# A minibinder for the molybdopterin synthase catalytic subunit

The binder covers a surface of the Sphingobium molybdopterin synthase catalytic subunit where a helix meets neighboring loops and strands, with aromatic side chains among polar ones. All structures and binding effects here come from computation rather than measurement.

Target sequence: MRVTAEDFEPGTELGQLEALPGGAVASFTGLVRDDGGLEALHLEQYPGMTQRQLEAVVAQAADRWPLLGITVIHRHGTLPVGARIVFVGTASSHRVAALESCAFLIDWLKVSAPFWKRAIRADGTGEWVDAHQADDARAAAWRPD

Starting binder, 79 residues: MSEEERENARYRKRLAPAMERLYRKLRKMVRSGVPLQTVRRILYAELQIIFERANESEQDIVVEANDRLAARIRKLAAQ

Predicted structure:
Amino acid sequence: MRVTAEDFEPGTELGQLEALPGGAVASFTGLVRDDGGLEALHLEQYPGMTQRQLEAVVAQAADRWPLLGITVIHRHGTLPVGARIVFVGTASSHRVAALESCAFLIDWLKVSAPFWKRAIRADGTGEWVDAHQADDARAAAWRPD
Amino acid sequence: MSEEERENARYRKRLAPAMERLYRKLRKMVRSGVPLQTVRRILYAELQIIFERANESEQDIVVEANDRLAARIRKLAAQ
Repeated sequence: MRVTAEDFEPGTELGQLEALPGGAVASFTGLVRDDGGLEALHLEQYPGMTQRQLEAVVAQAADRWPLLGITVIHRHGTLPVGARIVFVGTASSHRVAALESCAFLIDWLKVSAPFWKRAIRADGTGEWVDAHQADDARAAAWRPD
Repeated sequence: MSEEERENARYRKRLAPAMERLYRKLRKMVRSGVPLQTVRRILYAELQIIFERANESEQDIVVEANDRLAARIRKLAAQ
């Protein structure tokens, strides 16, 4: 797992997970979407702390589900529309484990991960992007009681 | 208990008052209507300064403190 400014290839990451002897792989790739005048999305993170938080949530997923492999890549910096932001991939011998752990990691990344997004528009203005309430509810459902 | 474990316990004790002061500050912001993501960003910015000055074992303690404060703030905002 890594936090990086560099682009990545989902197909390469998928191939590495598929090589594991589990039979089930789940993945998600997040892209910067044009939602009306967006030129780029700027993502800030806190060096060291962000990486350790990501390591911790990956460890939680590995403890909660019987996983053979977990790949999480999250970019930072200024990402133009269409750029890849994030890859999550999980491998298991159990279909449900692969799917649920992938969803768990995606939901954590959308709500709790220490990345702050600022929209950059054609006029050069930017605004911090708030988490959606539906994302908050899905992420909260994964937390133990 | 190892010497490292004793040193870590002492560091946690030194850090605790500062974390409680920070919690009270962030709590005021949440109760004043500052968006949760903004409050979390301030928390991370403050802890990053401490993190950068800490040694490797102390850095894990800083991350733990950050997680605890983040959870407290999230719980408060949900009310």

Each variant makes one swap in the baseline, the best design so far. Swaps always refer to the binder.

## Variant 1: Y44H

Problem: What does Y44H do in helix 2?

Solution: The calculation strongly disfavors it. Like tyrosine, histidine lies against the target's Tyr46, Met49, Pro114 and Trp116, and it adds a hydrogen bond to Gln53. However, the binder's Gln37, Asn66 and Asp67 lose contacts. The smaller, more polar ring may fill this hydrophobic patch less well.

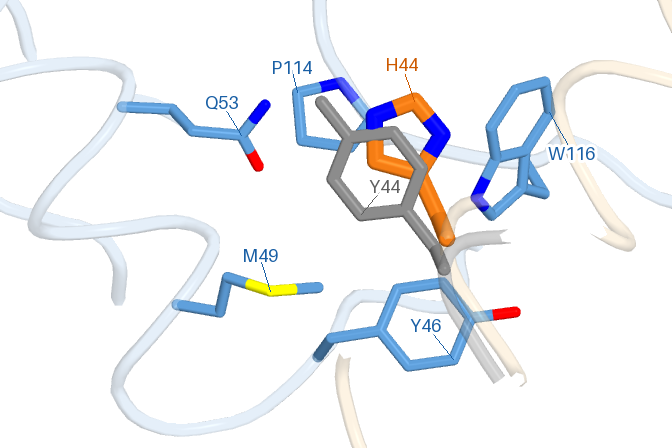
Y44H with target Tyr46, Met49, Gln53, Pro114 and Trp116; close-ups show the old side chain gray, the new one orange and target residues blue. These views use one predicted model apiece and draw its polar contacts as dashes; the text counts only contacts that most of the models share.

## Variant 2: Q48K

Problem: How does Q48K fare, one turn along helix 2?

Solution: It is strongly disfavored. Glutamine packs against target Tyr46, Pro47 and Met49 and hydrogen-bonds to the Pro47 backbone. Lysine keeps only Tyr46, and new contacts elsewhere apparently cannot compensate.

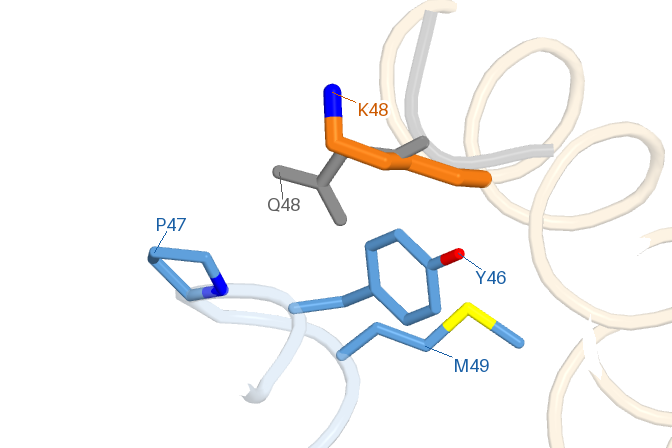
Q48K with target Tyr46, Pro47 and Met49.

## Variant 3: E56D

Problem: Does shortening an acid in helix 3 with E56D matter?

Solution: The calculation has no real preference. Both acids only graze target Arg52, and the charge is preserved.

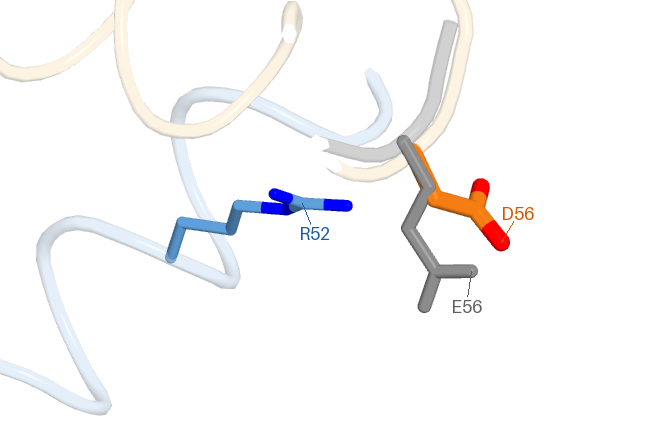
E56D with target Arg52.

## Variant 4: A45D

Problem: What comes of adding an acid to helix 2 with A45D?

Solution: The calculation favors it, and it becomes the baseline. Alanine simply rests against target Tyr46, whereas aspartate hydrogen-bonds to it. That bond plausibly outweighs the contacts lost by the binder's Gln37 and Asn66.

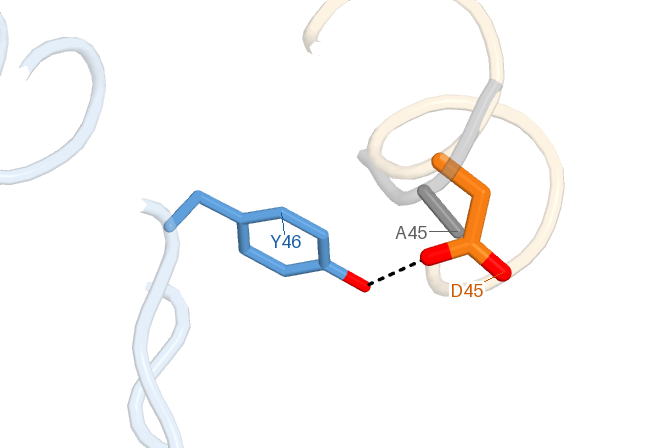
A45D with target Tyr46.

## Variant 5: F51L

Problem: Can leucine replace a ring in helix 2, as in F51L?

Solution: This swap is heavily disfavored. Phenylalanine covers target Gly48, Met49 and Arg52. Leucine misses Arg52, and the binder's Leu47 loses Met49, although Asn66 gains it. A broad ring probably spans this surface better.

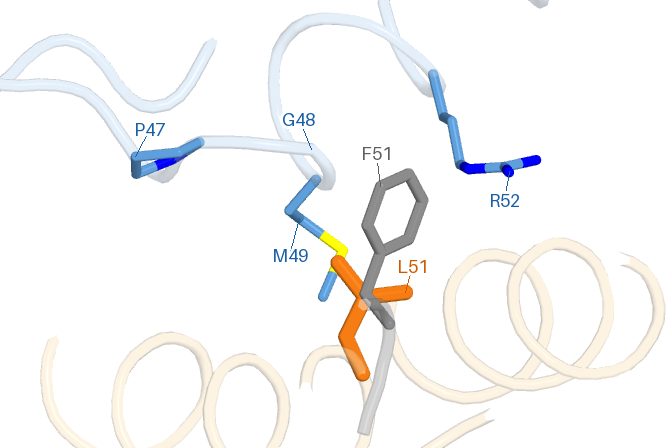
F51L with target Pro47, Gly48, Met49 and Arg52.

## Variant 6: K75R

Problem: What happens when K75R exchanges bases in helix 3?

Solution: The variant is neither favored nor disfavored. Neither side chain makes steady contact with the target.

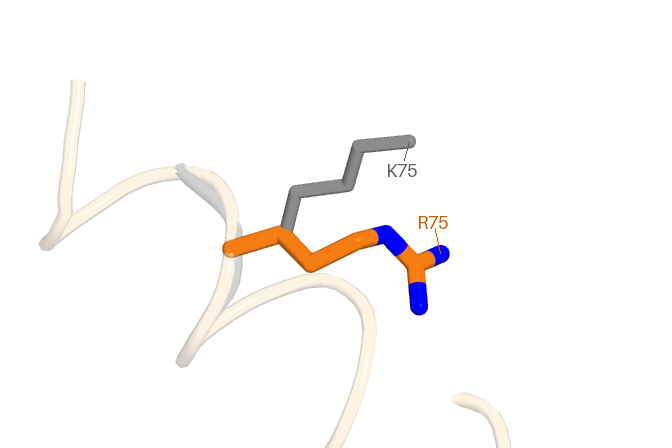
K75R, with the old binder laid onto the new pose and no target residue near enough to draw.

## Variant 7: D45E

Problem: How does a longer acid, D45E, compare in helix 2?

Solution: The calculation disfavors it. Glutamate packs against target Tyr46 but loses aspartate's hydrogen bond. The extra methylene likely misplaces the carboxylate.

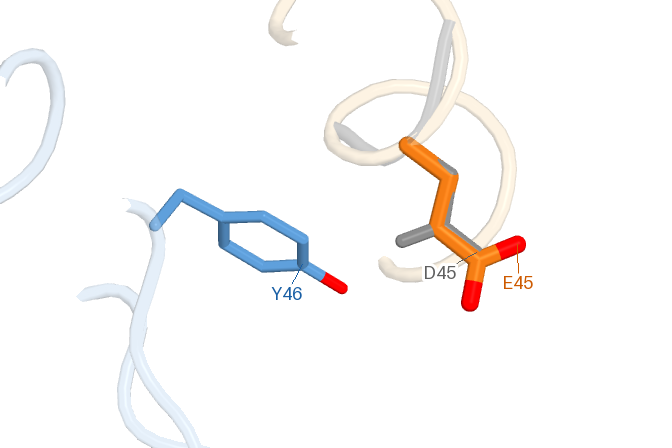
D45E with target Tyr46, the old binder laid onto the new pose.

## Variant 8: D45F

Problem: And an aromatic ring there, D45F?

Solution: It is strongly disfavored. Phenylalanine cannot form aspartate's hydrogen bond and hardly reaches target Tyr46, so its bulk seems to bring nothing in return.

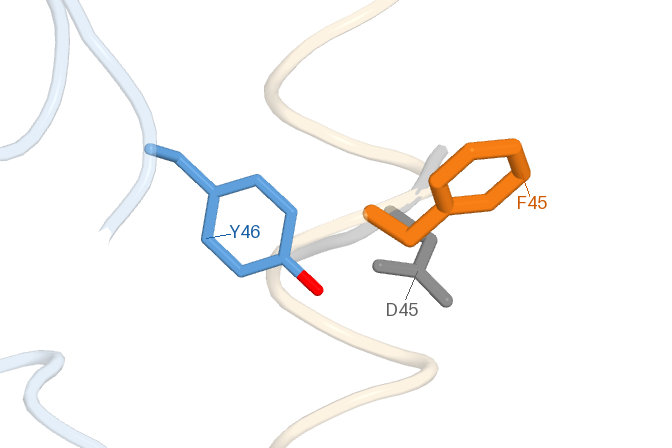
D45F with target Tyr46.

## Variant 9: Q48M

Problem: What does the nonpolar swap Q48M do in helix 2?

Solution: The calculation rates it level with the baseline, which keeps glutamine. Methionine gives up the hydrogen bond to the target's Pro47 backbone but packs against Tyr46, Pro47 and Met49, perhaps an even trade.

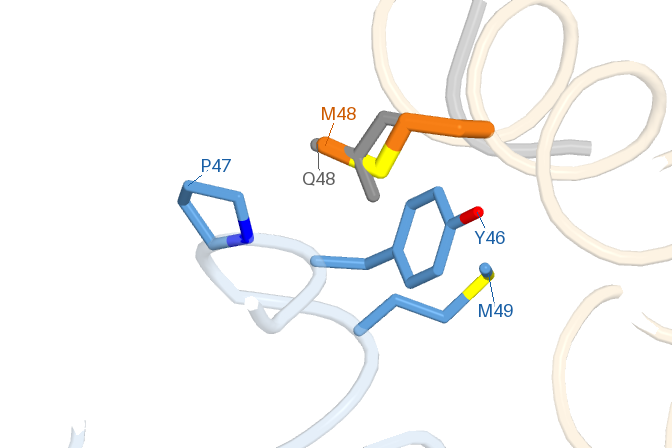
Q48M with target Tyr46, Pro47 and Met49.

## Variant 10: F51H

Problem: How does a different ring, F51H, fare in helix 2?

Solution: Histidine is disfavored, though less than leucine. It retains contact with target Gly48, Met49 and Arg52, so the contacts alone do not explain the drop. A flat ring may help, with a larger, nonpolar one fitting best.

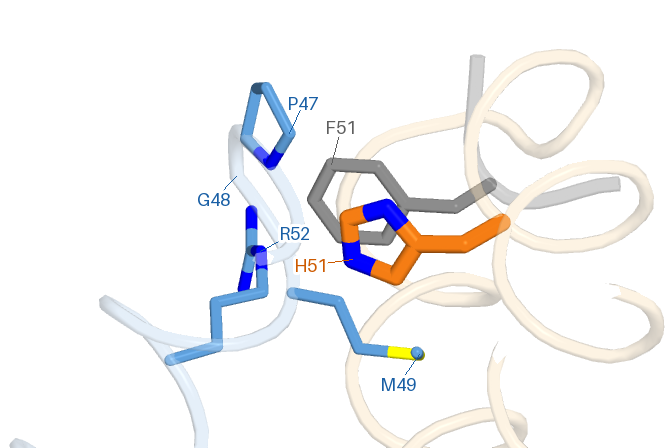
F51H with target Pro47, Gly48, Met49 and Arg52.

## Variant 11: R74H

Problem: What follows from R74H, late in helix 3?

Solution: The prediction hardly moves. Arginine sits near target Arg143, a like charge, while histidine only brushes it. Any repulsion there appears to cost little.

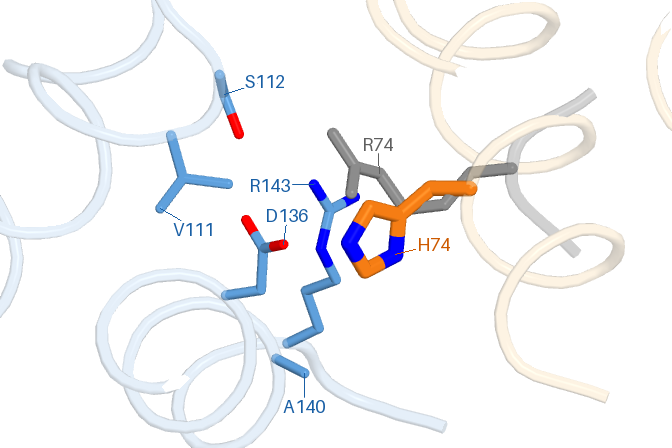
R74H with target Val111, Ser112 and Arg143.

## Variant 12: Q37N

Problem: Does shortening an amide in helix 2 with Q37N matter?

Solution: The calculation is indifferent. Both amides only skim the target around Trp116 and Asp130, so little seems to be at stake.

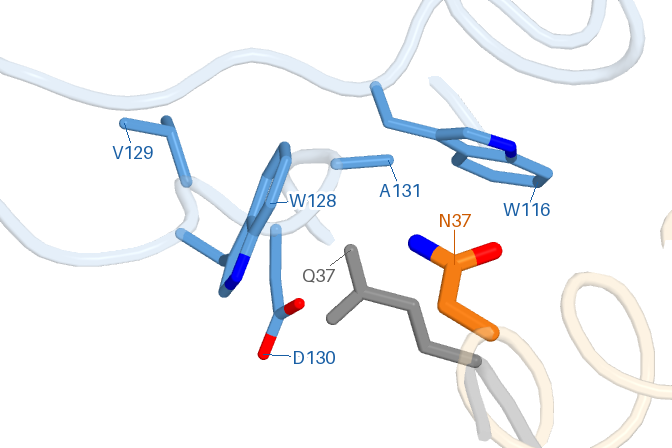
Q37N with target Trp116, Trp128, Asp130 and Ala131.

## Variant 13: Q59D

Problem: What does an added acid, Q59D, do in helix 3?

Solution: It is strongly disfavored. Glutamine hydrogen-bonds to target Arg52 and packs against it. With aspartate the complex cannot be modelled reliably, so the new contacts are unknown. Despite its complementary charge, it may be too short.

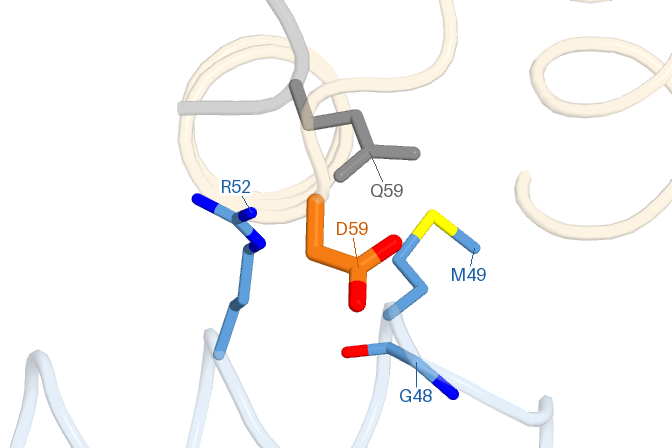
Q59D with target Gly48, Met49 and Arg52, the variant laid onto the earlier pose.

## Variant 14: Q48E

Problem: How does turning an amide into an acid, Q48E, fare in helix 2?

Solution: The calculation disfavors it. Glutamate trades the hydrogen bond to the target's Pro47 backbone for bonds to the Gly48 and Met49 backbone. Together with the lysine and methionine results, this suggests that charge is costly against this loop.

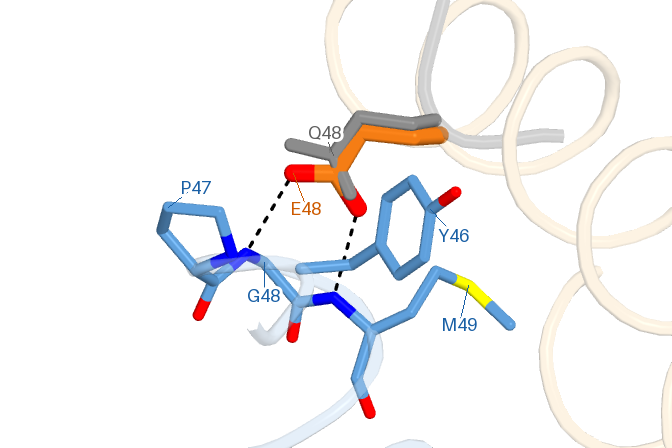
Q48E with target Tyr46, Pro47, Gly48 and Met49.

## Variant 15: N66Q

Problem: What does a longer amide, N66Q, do in helix 3?

Solution: Neither version is favored. Asparagine grazes target Met49 and Gln53, while glutamine hydrogen-bonds to Gln53. The binder's Tyr44 and Asp67 lose their own bonds to Gln53, so the gain may simply cancel out.

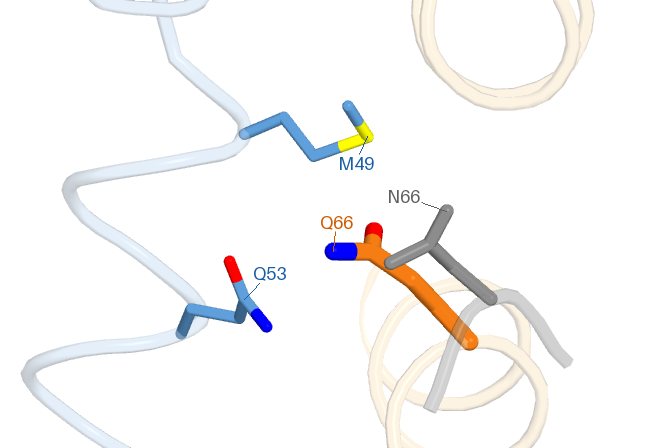
N66Q with target Met49 and Gln53.

## Variant 16: R41L

Problem: Can R41L put a hydrophobic residue in place of a base in helix 2?

Solution: The calculation strongly disfavors this swap. Arginine lies across target Trp116 and Trp128, but leucine reaches only Trp116. Length and positive charge probably both suit these aromatic rings.

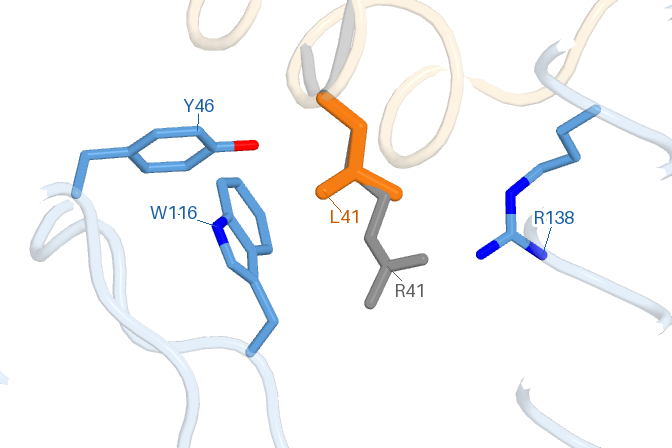
R41L with target Tyr46, Trp116 and Arg138, the old binder laid onto the new pose.

## Variant 17: E56I

Problem: How does a branched, nonpolar residue, E56I, fare in helix 3?

Solution: It is heavily disfavored. No trustworthy arrangement of the complex emerges, and glutamate's faint contact with target Arg52 does not explain why. Since aspartate is tolerated, negative charge or the local helix shape may matter.

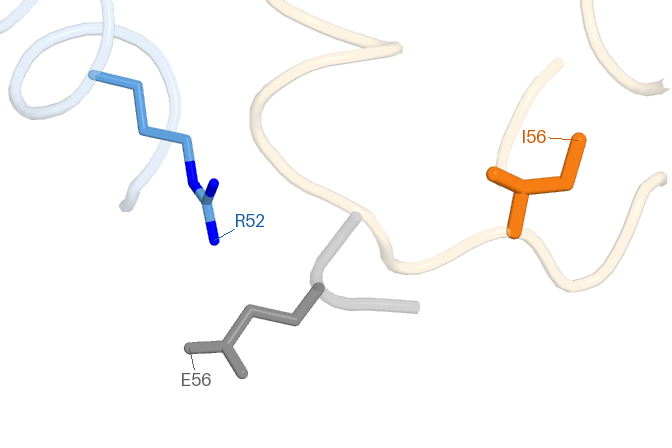
E56I with target Arg52, the variant laid onto the earlier pose.

## Variant 18: D67M

Problem: What does replacing an acid with methionine, D67M, do in helix 3?

Solution: The calculation favors it, so the baseline now carries A45D+D67M. Aspartate hydrogen-bonds to target Gln53, whereas methionine packs against Gln53 and Ala56. A flexible, nonpolar chain likely suits this face of the target helix. The binder's Arg41 also leaves Trp128 and gains a hydrogen bond to Tyr46, which may contribute.

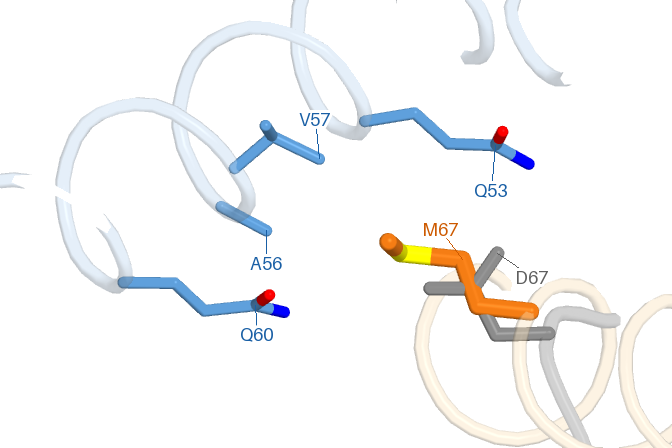
D67M with target Gln53, Ala56, Val57 and Gln60.

## Variant 19: L47K

Problem: What comes of adding a base to helix 2 with L47K?

Solution: The variant is strongly disfavored. Both residues pack against target Met49, so no lost contact accounts for it. Lysine may bring a charge into a nonpolar spot.

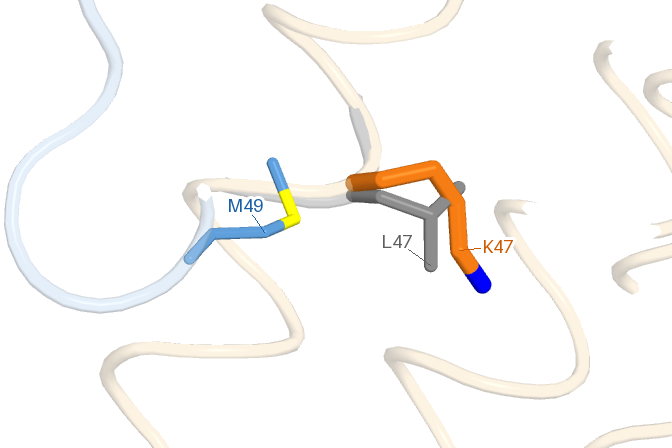
L47K with target Met49.

## The resulting design: A45D+D67M

The best design overall carries A45D+D67M. The calculation strongly favors it over the start and models its interface with confidence.

Final sequence: MSEEERENARYRKRLAPAMERLYRKLRKMVRSGVPLQTVRRILYDELQIIFERANESEQDIVVEANMRLAARIRKLAAQ

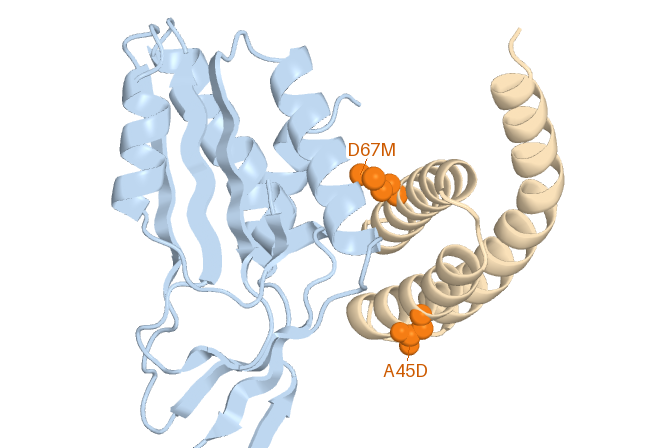
The final complex, target pale blue and binder pale orange, with the changed side chains of A45D+D67M as orange spheres.

## What this target wants from a binder

The predictions favor hydrophobic cover around target Met49, supplied by the binder's Tyr44, Leu47 and Phe51. Smaller replacements for either ring are disfavored, as is lysine at position 47. Binder position 48 does best with a long, uncharged side chain, either glutamine or methionine.

Target Tyr46 is best served by the short, hydrogen-bonding Asp45, rather than glutamate or phenylalanine. Beside it, the binder's Arg41 is preferred to leucine and, in the final model, spans target Glu44, Tyr46 and Trp116.

On helix 3, the predictions favor Gln59 toward target Arg52, an acid at position 56, and Met67 against target Gln53 and Ala56. The binder's Arg40, Asp60 and Val63 also make contacts but are untested, while positions 37, 66, 74 and 75 tolerate the swaps tried.

The changes to avoid are shrinking the central rings, adding charge at binder positions 47 or 48, shortening the side chains at 41 or 59, and placing isoleucine at 56. An extra hydrogen bond alone does not ensure stronger predicted binding.